Researcher: The target is a MoaD/ThiS family protein from Hyphomicrobiales: MSIRVHGRLHGLLRLIVDDPEGKCDVQLAPDADVNEFLDHIGARNKAWIVSVNGTLRLGGHKLQDGDEIDCYPQLSGG

The starting antibody Fv, numbered sequentially along each chain, is: VH: QVQLQQSGAELVRAGSSVKMSCKASGYTFANYLMNWVKQRPGQGLEWIGYIFALFDLTSYNEKFKGKTTLTVDRSSSTAYMQLRSLTSEDAAVYFCARADFPSRFPGGFYMASWGQGTTLTVSS VL: DIQMTQTTSSLSASLGDRVTISCRASQDIEGDVNWYQQKPDGTVKLLIYYTSKLLSGVPSRFSGSGSGTDYSLTISNLEHEDIATYFCQQVYDLPLTFGGGTKLEIK

This is the structural model for those sequences.
Amino acid sequence: MSIRVHGRLHGLLRLIVDDPEGKCDVQLAPDADVNEFLDHIGARNKAWIVSVNGTLRLGGHKLQDGDEIDCYPQLSGG
Amino acid sequence: QVQLQQSGAELVRAGSSVKMSCKASGYTFANYLMNWVKQRPGQGLEWIGYIFALFDLTSYNEKFKGKTTLTVDRSSSTAYMQLRSLTSEDAAVYFCARADFPSRFPGGFYMASWGQGTTLTVSS
Amino acid sequence: DIQMTQTTSSLSASLGDRVTISCRASQDIEGDVNWYQQKPDGTVKLLIYYTSKLLSGVPSRFSGSGSGTDYSLTISNLEHEDIATYFCQQVYDLPLTFGGGTKLEIK
């Protein structure tokens, strides 16, 4: 049974998806994690910080149907 | 030079609360995560949680979720951790540590910059 | 939660020795392991991140290796300053977890 997750890419990451606000809906395998989500959308190694349902998560975090995922690029200190 | 200066040792009565601080310098405070770590005497390290200063976004170890509140003051580049309903189990050294991310993410970050620790003693 | 196990809680060795400290994860963590040194005064320093990458300024006598669930830190040519407790840490999934530590003594 697949899961559907709702992504929002911030800043320059928005250029990865075909949506001006950086939104994407993605179907994944039922045991998919954040790494697989990022691979699917082509954001692996470009996303710096990822949150799932408002909580910061790491690449091994298992996703659930309906999860809301926010991705941020590396933020410059300057 | 990244530096994290923690507030001084605390002696606090059981049942009350304490708020300790971690003042950061040498980097753009808002752009990084601040971790908090507990170490009881003679024991290992236990992750409490972290906060992303830009958005006040937090993640807590479930064990500490009802015990702790993490906050930041961006204008003073200071992170705070509040512990409530103190018991003898809360007596420990508490560290703040900034998360550093290698270019490969997600899948890793590391904590290269640590504060000196704040010792908490709880009296009955 | 991902458990990180350091079976050896303390280790004694002589100056100039090579020692290896082991760390096992309760699941595959894809190399997301860091190693920390805690000196007797309580100061914590990062040595190695992502299994084997040496932090700038750390002596090259420290090295890391492993994959899957099994990881190790190797210290060659032990020096007196290496007296410390060594912790592994996984950063694959939350909560972040540390191994129980391996205390290194020289004698």

Modeller: All structures and binding outcomes here are computed, and none is measured.

Researcher: What happens with VH F52L, F101Q and P106I?

Modeller: They are predicted to be tolerated, without a gain, so the parent sequence stays. VH Leu52 keeps target Ile49 and adds Trp48, while VH Gln101 replaces packing against those residues with a hydrogen bond to Trp48. VH Ile106 loses proline's contacts with target Leu38 and Gly59. Gains and losses may cancel.

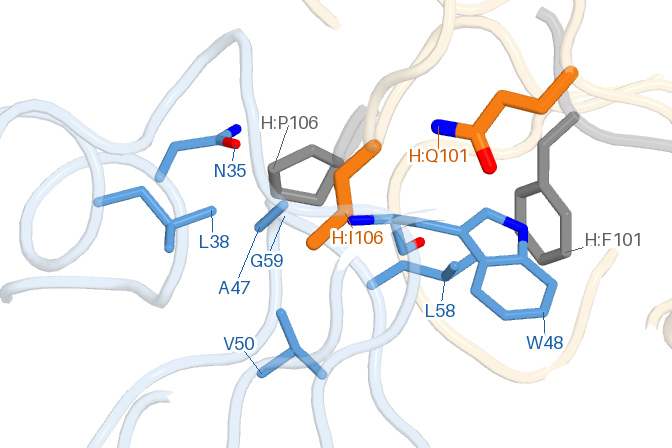
VH P106I and F101Q near target Leu38, Trp48 and Gly59, with old side chains gray, new ones orange and target residues blue. Dashes in these pictures mark polar contacts in a single prediction; a bond that most other predictions lack is treated as absent in the text.

Researcher: And VH P106I with VL Y92H and L96H?

Modeller: This mutant scores far below the parent sequence. VL Tyr92 originally lies against target Gly60 and shares a backbone hydrogen bond with it, but the mutant cannot be placed reliably, so contacts cannot explain the drop.

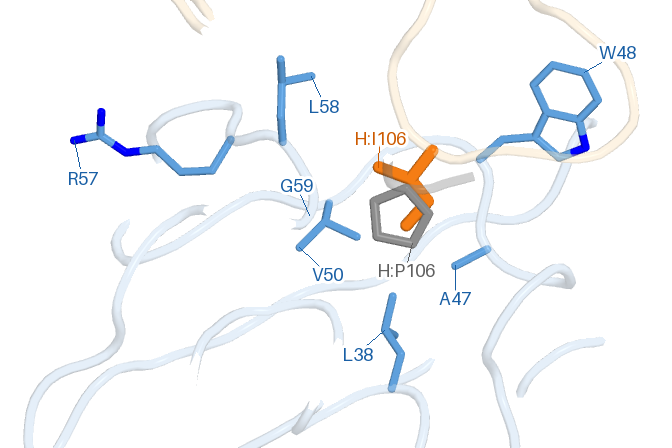
VH P106I beside target Leu38, Val50 and Gly59.

Researcher: How about VH F101G with VL L94Y?

Modeller: Predicted affinity is lower. VL Tyr94 adds target Leu56 to leucine's contacts with Arg57 and Leu58, but VH Ser59 loses its hydrogen bond to that Leu56 backbone. VH Gly101 lacks the ring that covers target Trp48 and Ile49, and VH Pro102 reaching Trp48 may not compensate.

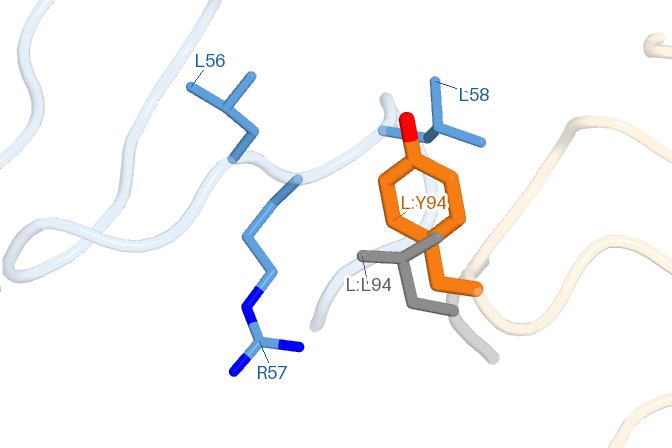
VL L94Y with target Leu56, Arg57 and Leu58.

Researcher: What about VH P106I paired with VL Y92F?

Modeller: The pair outperforms the start in silico and gives the new parent sequence. VH Ile106 rests against hydrophobic target Leu38. VL Phe92 keeps both the packing and the backbone hydrogen bond at target Gly60, suggesting that tyrosine's hydroxyl is dispensable. Neither substitution can take the credit alone.

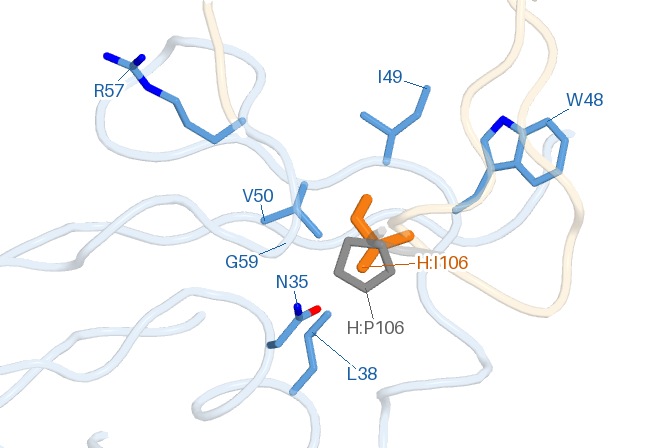
VH P106I among target Leu38, Trp48 and Val50.

Researcher: Next are VH S59A and F105H with VL F92M.

Modeller: They are predicted to weaken binding sharply. VL Met92 preserves the interactions with target Gly60, and VH residues 59 and 105 only graze the target before and after. The contacts offer no clear cause.

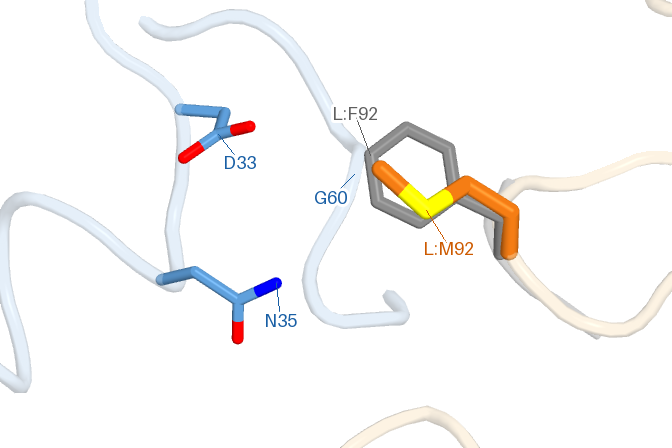
VL F92M near target Asp33, Asn35 and Gly60.

Researcher: What do VH F101D and P102Y do alongside VL L94A?

Modeller: The mutant underperforms in silico. VH Asp101 trades packing against target Trp48 for a hydrogen bond to Gln74, VH Tyr102 finds no lasting partner, and the shorter VL Ala94 scarcely reaches target Leu58. The lost hydrophobic cover probably outweighs new contacts elsewhere, at target Leu56 and Asn45.

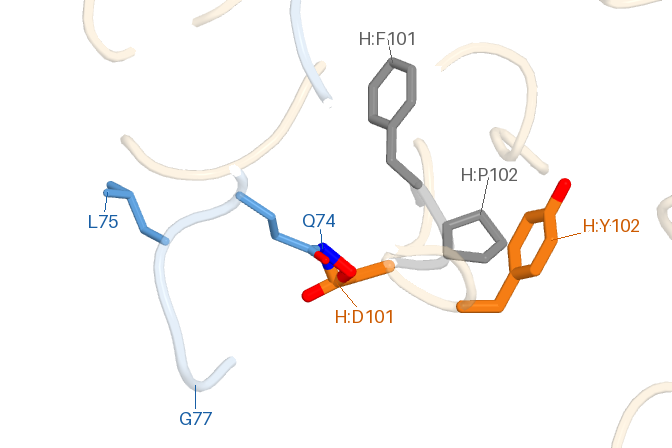
VH F101D and P102Y near target Gln74, Leu75 and Gly77, with the old binder overlaid on the new pose.

Researcher: And VH L57Y, S103N and I106L?

Modeller: These are predicted to be damaging. VH Tyr57 gives up target Leu56, VH Leu106 gives up target Leu38, and VH residue 103 stays peripheral. Both lost partners are aliphatic, so a poorer hydrophobic fit is plausible, despite a new hydrogen bond from VH Tyr32 to target Gly78.

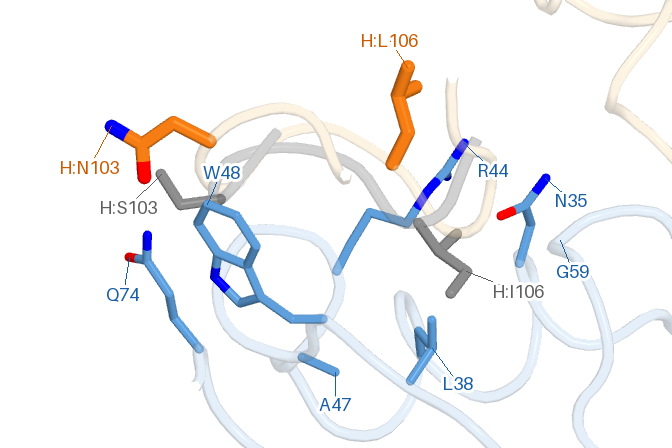
VH I106L and S103N with target Leu38, Arg44, Ala47 and Gln74.

Researcher: How do VH F52L and T58D fare with VL V91T?

Modeller: Predicted affinity is higher, and all three join the parent sequence. VH Leu52 retains target Ile49, while VH Asp58 and VL Thr91 remain marginal. VH Leu54 now meets target Trp48 and Leu75, as VH Asn31 releases the latter. The smaller side chain at VH 52 may let its loop settle closer, though it is never changed alone.

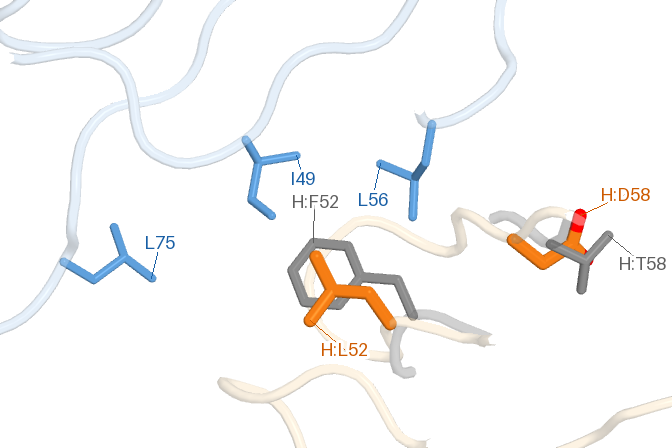
VH F52L and T58D with target Ile49, Leu56 and Leu75.

Researcher: What follows from VH Y50M with VL T91L and F92I?

Modeller: That mutant scores below the parent sequence. VH Met50 still meets target Leu56, and VL residue 91 still only brushes target Leu58. VL Ile92 keeps the backbone bond to target Gly60 but loses the packing, perhaps because a flat ring fits against glycine better. VH Phe101 also loses target Ile49.

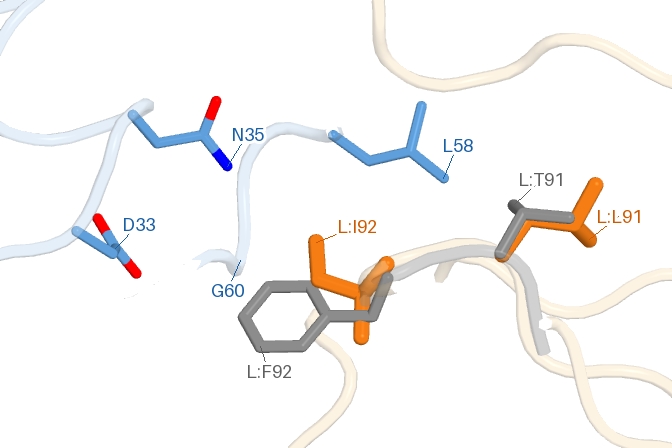
VL F92I and T91L near target Leu58 and Gly60.

Researcher: And VH L54P and D58Y with VL E30Y?

Modeller: Predicted affinity is much lower. VH Pro54 loses target Trp48 and most of its contact with Leu75, and proline may also distort the loop. That could outweigh VH Tyr58's new backbone bond to target Leu56 and the removal of VL Glu30's negative charge near target Asp33.

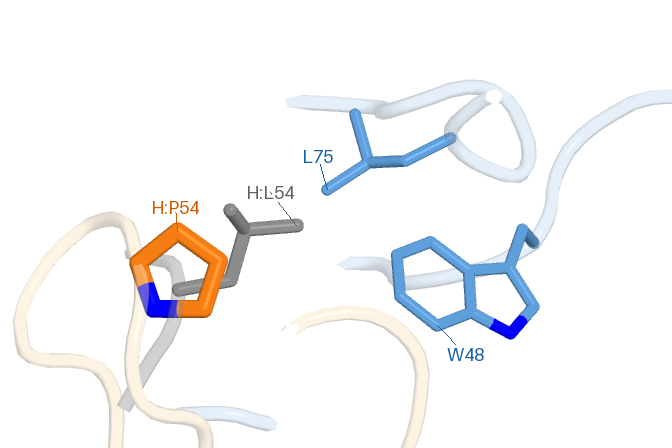
VH L54P beside target Trp48 and Leu75.

Researcher: What about VH R104E with VL D93Y?

Modeller: The pair is predicted to be severely damaging. VH residue 104 remains at the fringe near target Asn45, and VL Tyr93 lies against target Gly60 just as aspartate does. Both substitutions alter charge, but the contacts do not explain the loss.

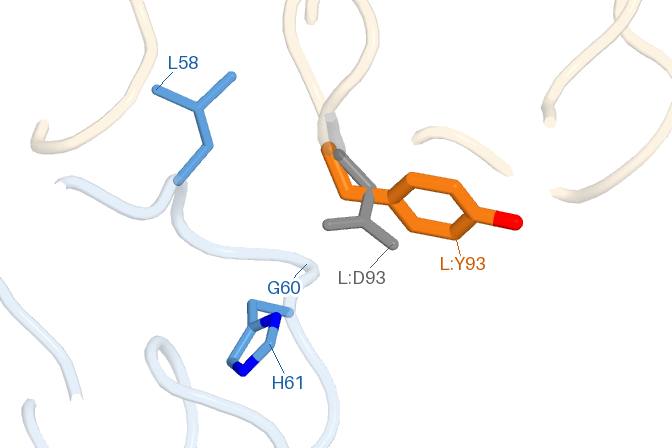
VL D93Y with target Leu58, Gly60 and His61.

Researcher: How do VH L52K, L57I and R104K compare?

Modeller: They underperform by a wide margin in silico. VH Lys52 and Ile57 keep target Ile49 and Leu56 respectively, and VH Lys104 gains packing with target Asn45. However, VH Leu54 loses target Trp48 and VH Phe101 loses target Ile49. A charge at VH 52 may unsettle this hydrophobic patch.

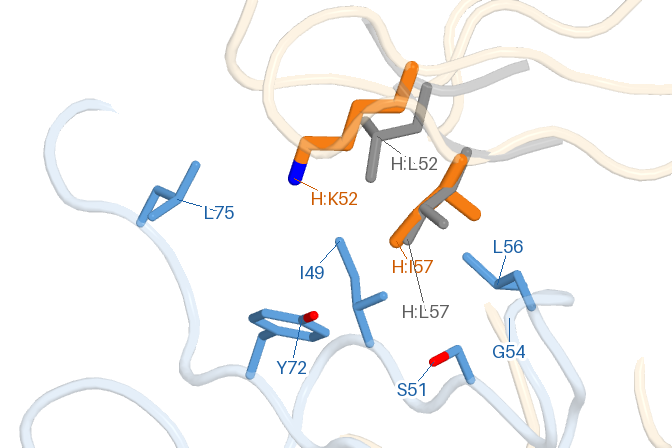
VH L57I and L52K near target Ile49, Leu56 and Tyr72.

Researcher: And VH I106L with VL D93L?

Modeller: This is predicted to weaken binding. In the current parent sequence, VH Ile106 nestles among target Leu38, Ala47, Trp48, Val50, Leu58 and Gly59, whereas leucine merely skims Ala47. Side-chain branching may therefore matter. VL residue 93 also shifts from target Gly60 to His61, so the cause is not isolated.

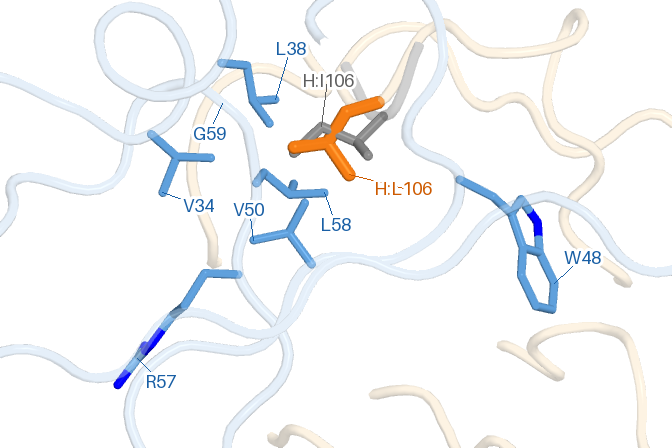
VH I106L amid target Leu38, Trp48, Val50 and Leu58.

Researcher: What do VH F55L, R104G and G107E give?

Modeller: They are predicted to be advantageous and enter the parent sequence. VH Leu55 keeps target Tyr72 and exchanges Trp48 for Ile49. VH Gly104 and Glu107 make little or no contact, but VH Phe105 takes over the hollow around target Leu38 from VH Ile106 and forms a backbone hydrogen bond with target Arg44. Glycine's flexibility might permit this rearrangement.

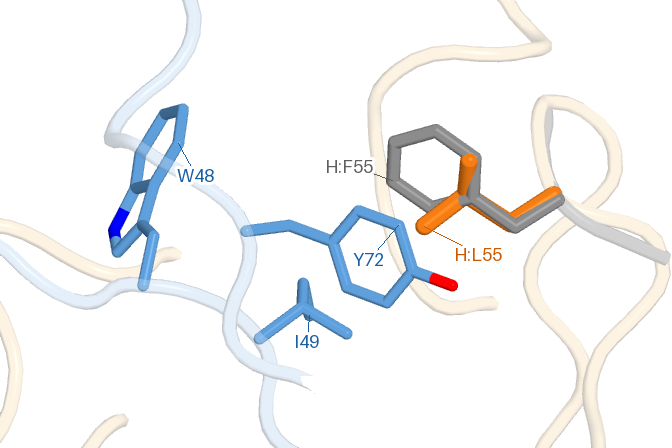
VH F55L with target Trp48, Ile49 and Tyr72.

Researcher: How about VH N31L, F105T and F109Q?

Modeller: The mutant scores about level with the parent sequence, which is kept. VH Leu31 retains target Leu75, VH Gln109 loosens from target Leu58, and VH Thr105 leaves the hollow for target Asn45 and Lys46. New backbone bonds, from VH Asp58 to target Leu56 and VH Ile106 to target Ala47, may compensate.

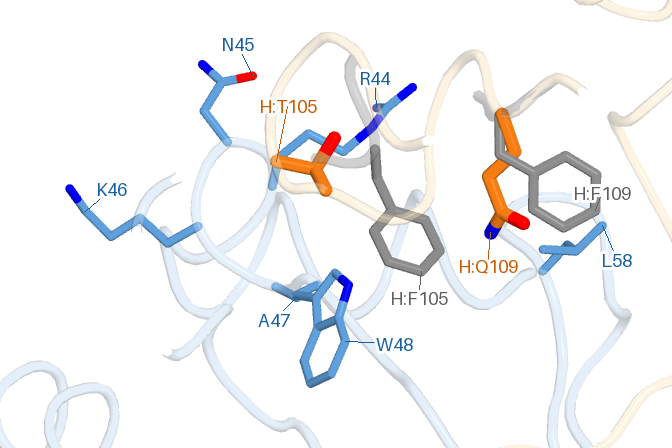
VH F105T and F109Q near target Asn45, Lys46 and Leu58, with the old binder overlaid on the new pose.

Researcher: And VH Y32H with F105T?

Modeller: Predicted affinity is essentially unchanged, and the parent sequence stands. VH His32 loses only a faint contact with target Gly78. VH Thr105 again moves to target Asn45 and Lys46, and the same new backbone bonds appear, suggesting an alternative arrangement that works without the ring.

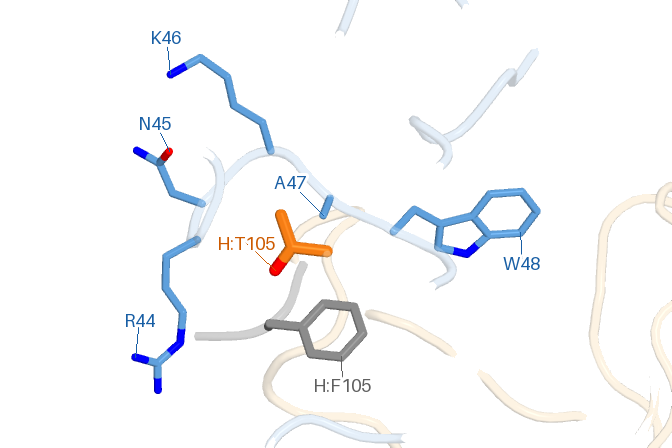
VH F105T near target Arg44, Asn45 and Lys46, with the old binder overlaid on the new pose.

Researcher: Which design is best overall?

Modeller: The one carrying VH F52L, F55L, T58D, R104G, P106I and G107E with VL V91T and Y92F. It scores far above the start, and its interface is predicted with confidence: VH: QVQLQQSGAELVRAGSSVKMSCKASGYTFANYLMNWVKQRPGQGLEWIGYILALLDLDSYNEKFKGKTTLTVDRSSSTAYMQLRSLTSEDAAVYFCARADFPSGFIEGFYMASWGQGTTLTVSS VL: DIQMTQTTSSLSASLGDRVTISCRASQDIEGDVNWYQQKPDGTVKLLIYYTSKLLSGVPSRFSGSGSGTDYSLTISNLEHEDIATYFCQQTFDLPLTFGGGTKLEIK

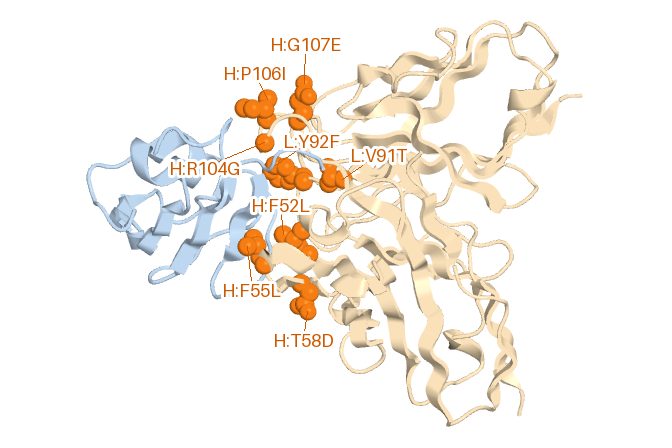
The whole final complex, with the target pale blue, the binder pale orange and side chains that differ from the start as orange spheres.

Researcher: What does this target want from a binder?

Modeller: The predictions favor hydrophobic cover supported by hydrogen bonds to the target backbone. Leucines at VH 52, 54 and 55, with VH Phe101, cover target Trp48, Ile49, Tyr72 and Leu75. VH Tyr50 and Leu57 meet target Leu56, whose backbone bonds to VH Ser59, while VH Phe109 and VL Leu94 meet target Leu58. Against target Gly60, the preferred pair is VL Phe92 and Asp93. VH Phe105, flanked by glycine and isoleucine, fills the hollow at target Leu38 and Val50, although threonine is tolerated in that loop.

Because substitutions come in groups, the cautions are inferences. The predictions disfavor lysine at VH 52, proline at VH 54, glycine or aspartate at VH 101, and leucine at VH 106. They also argue against the replacements tried for VH Leu57 and for VL Phe92, Asp93 and Leu94. Overall, they favor nonpolar side chains of the right shape on the hydrophobic patches, with charges kept away from them.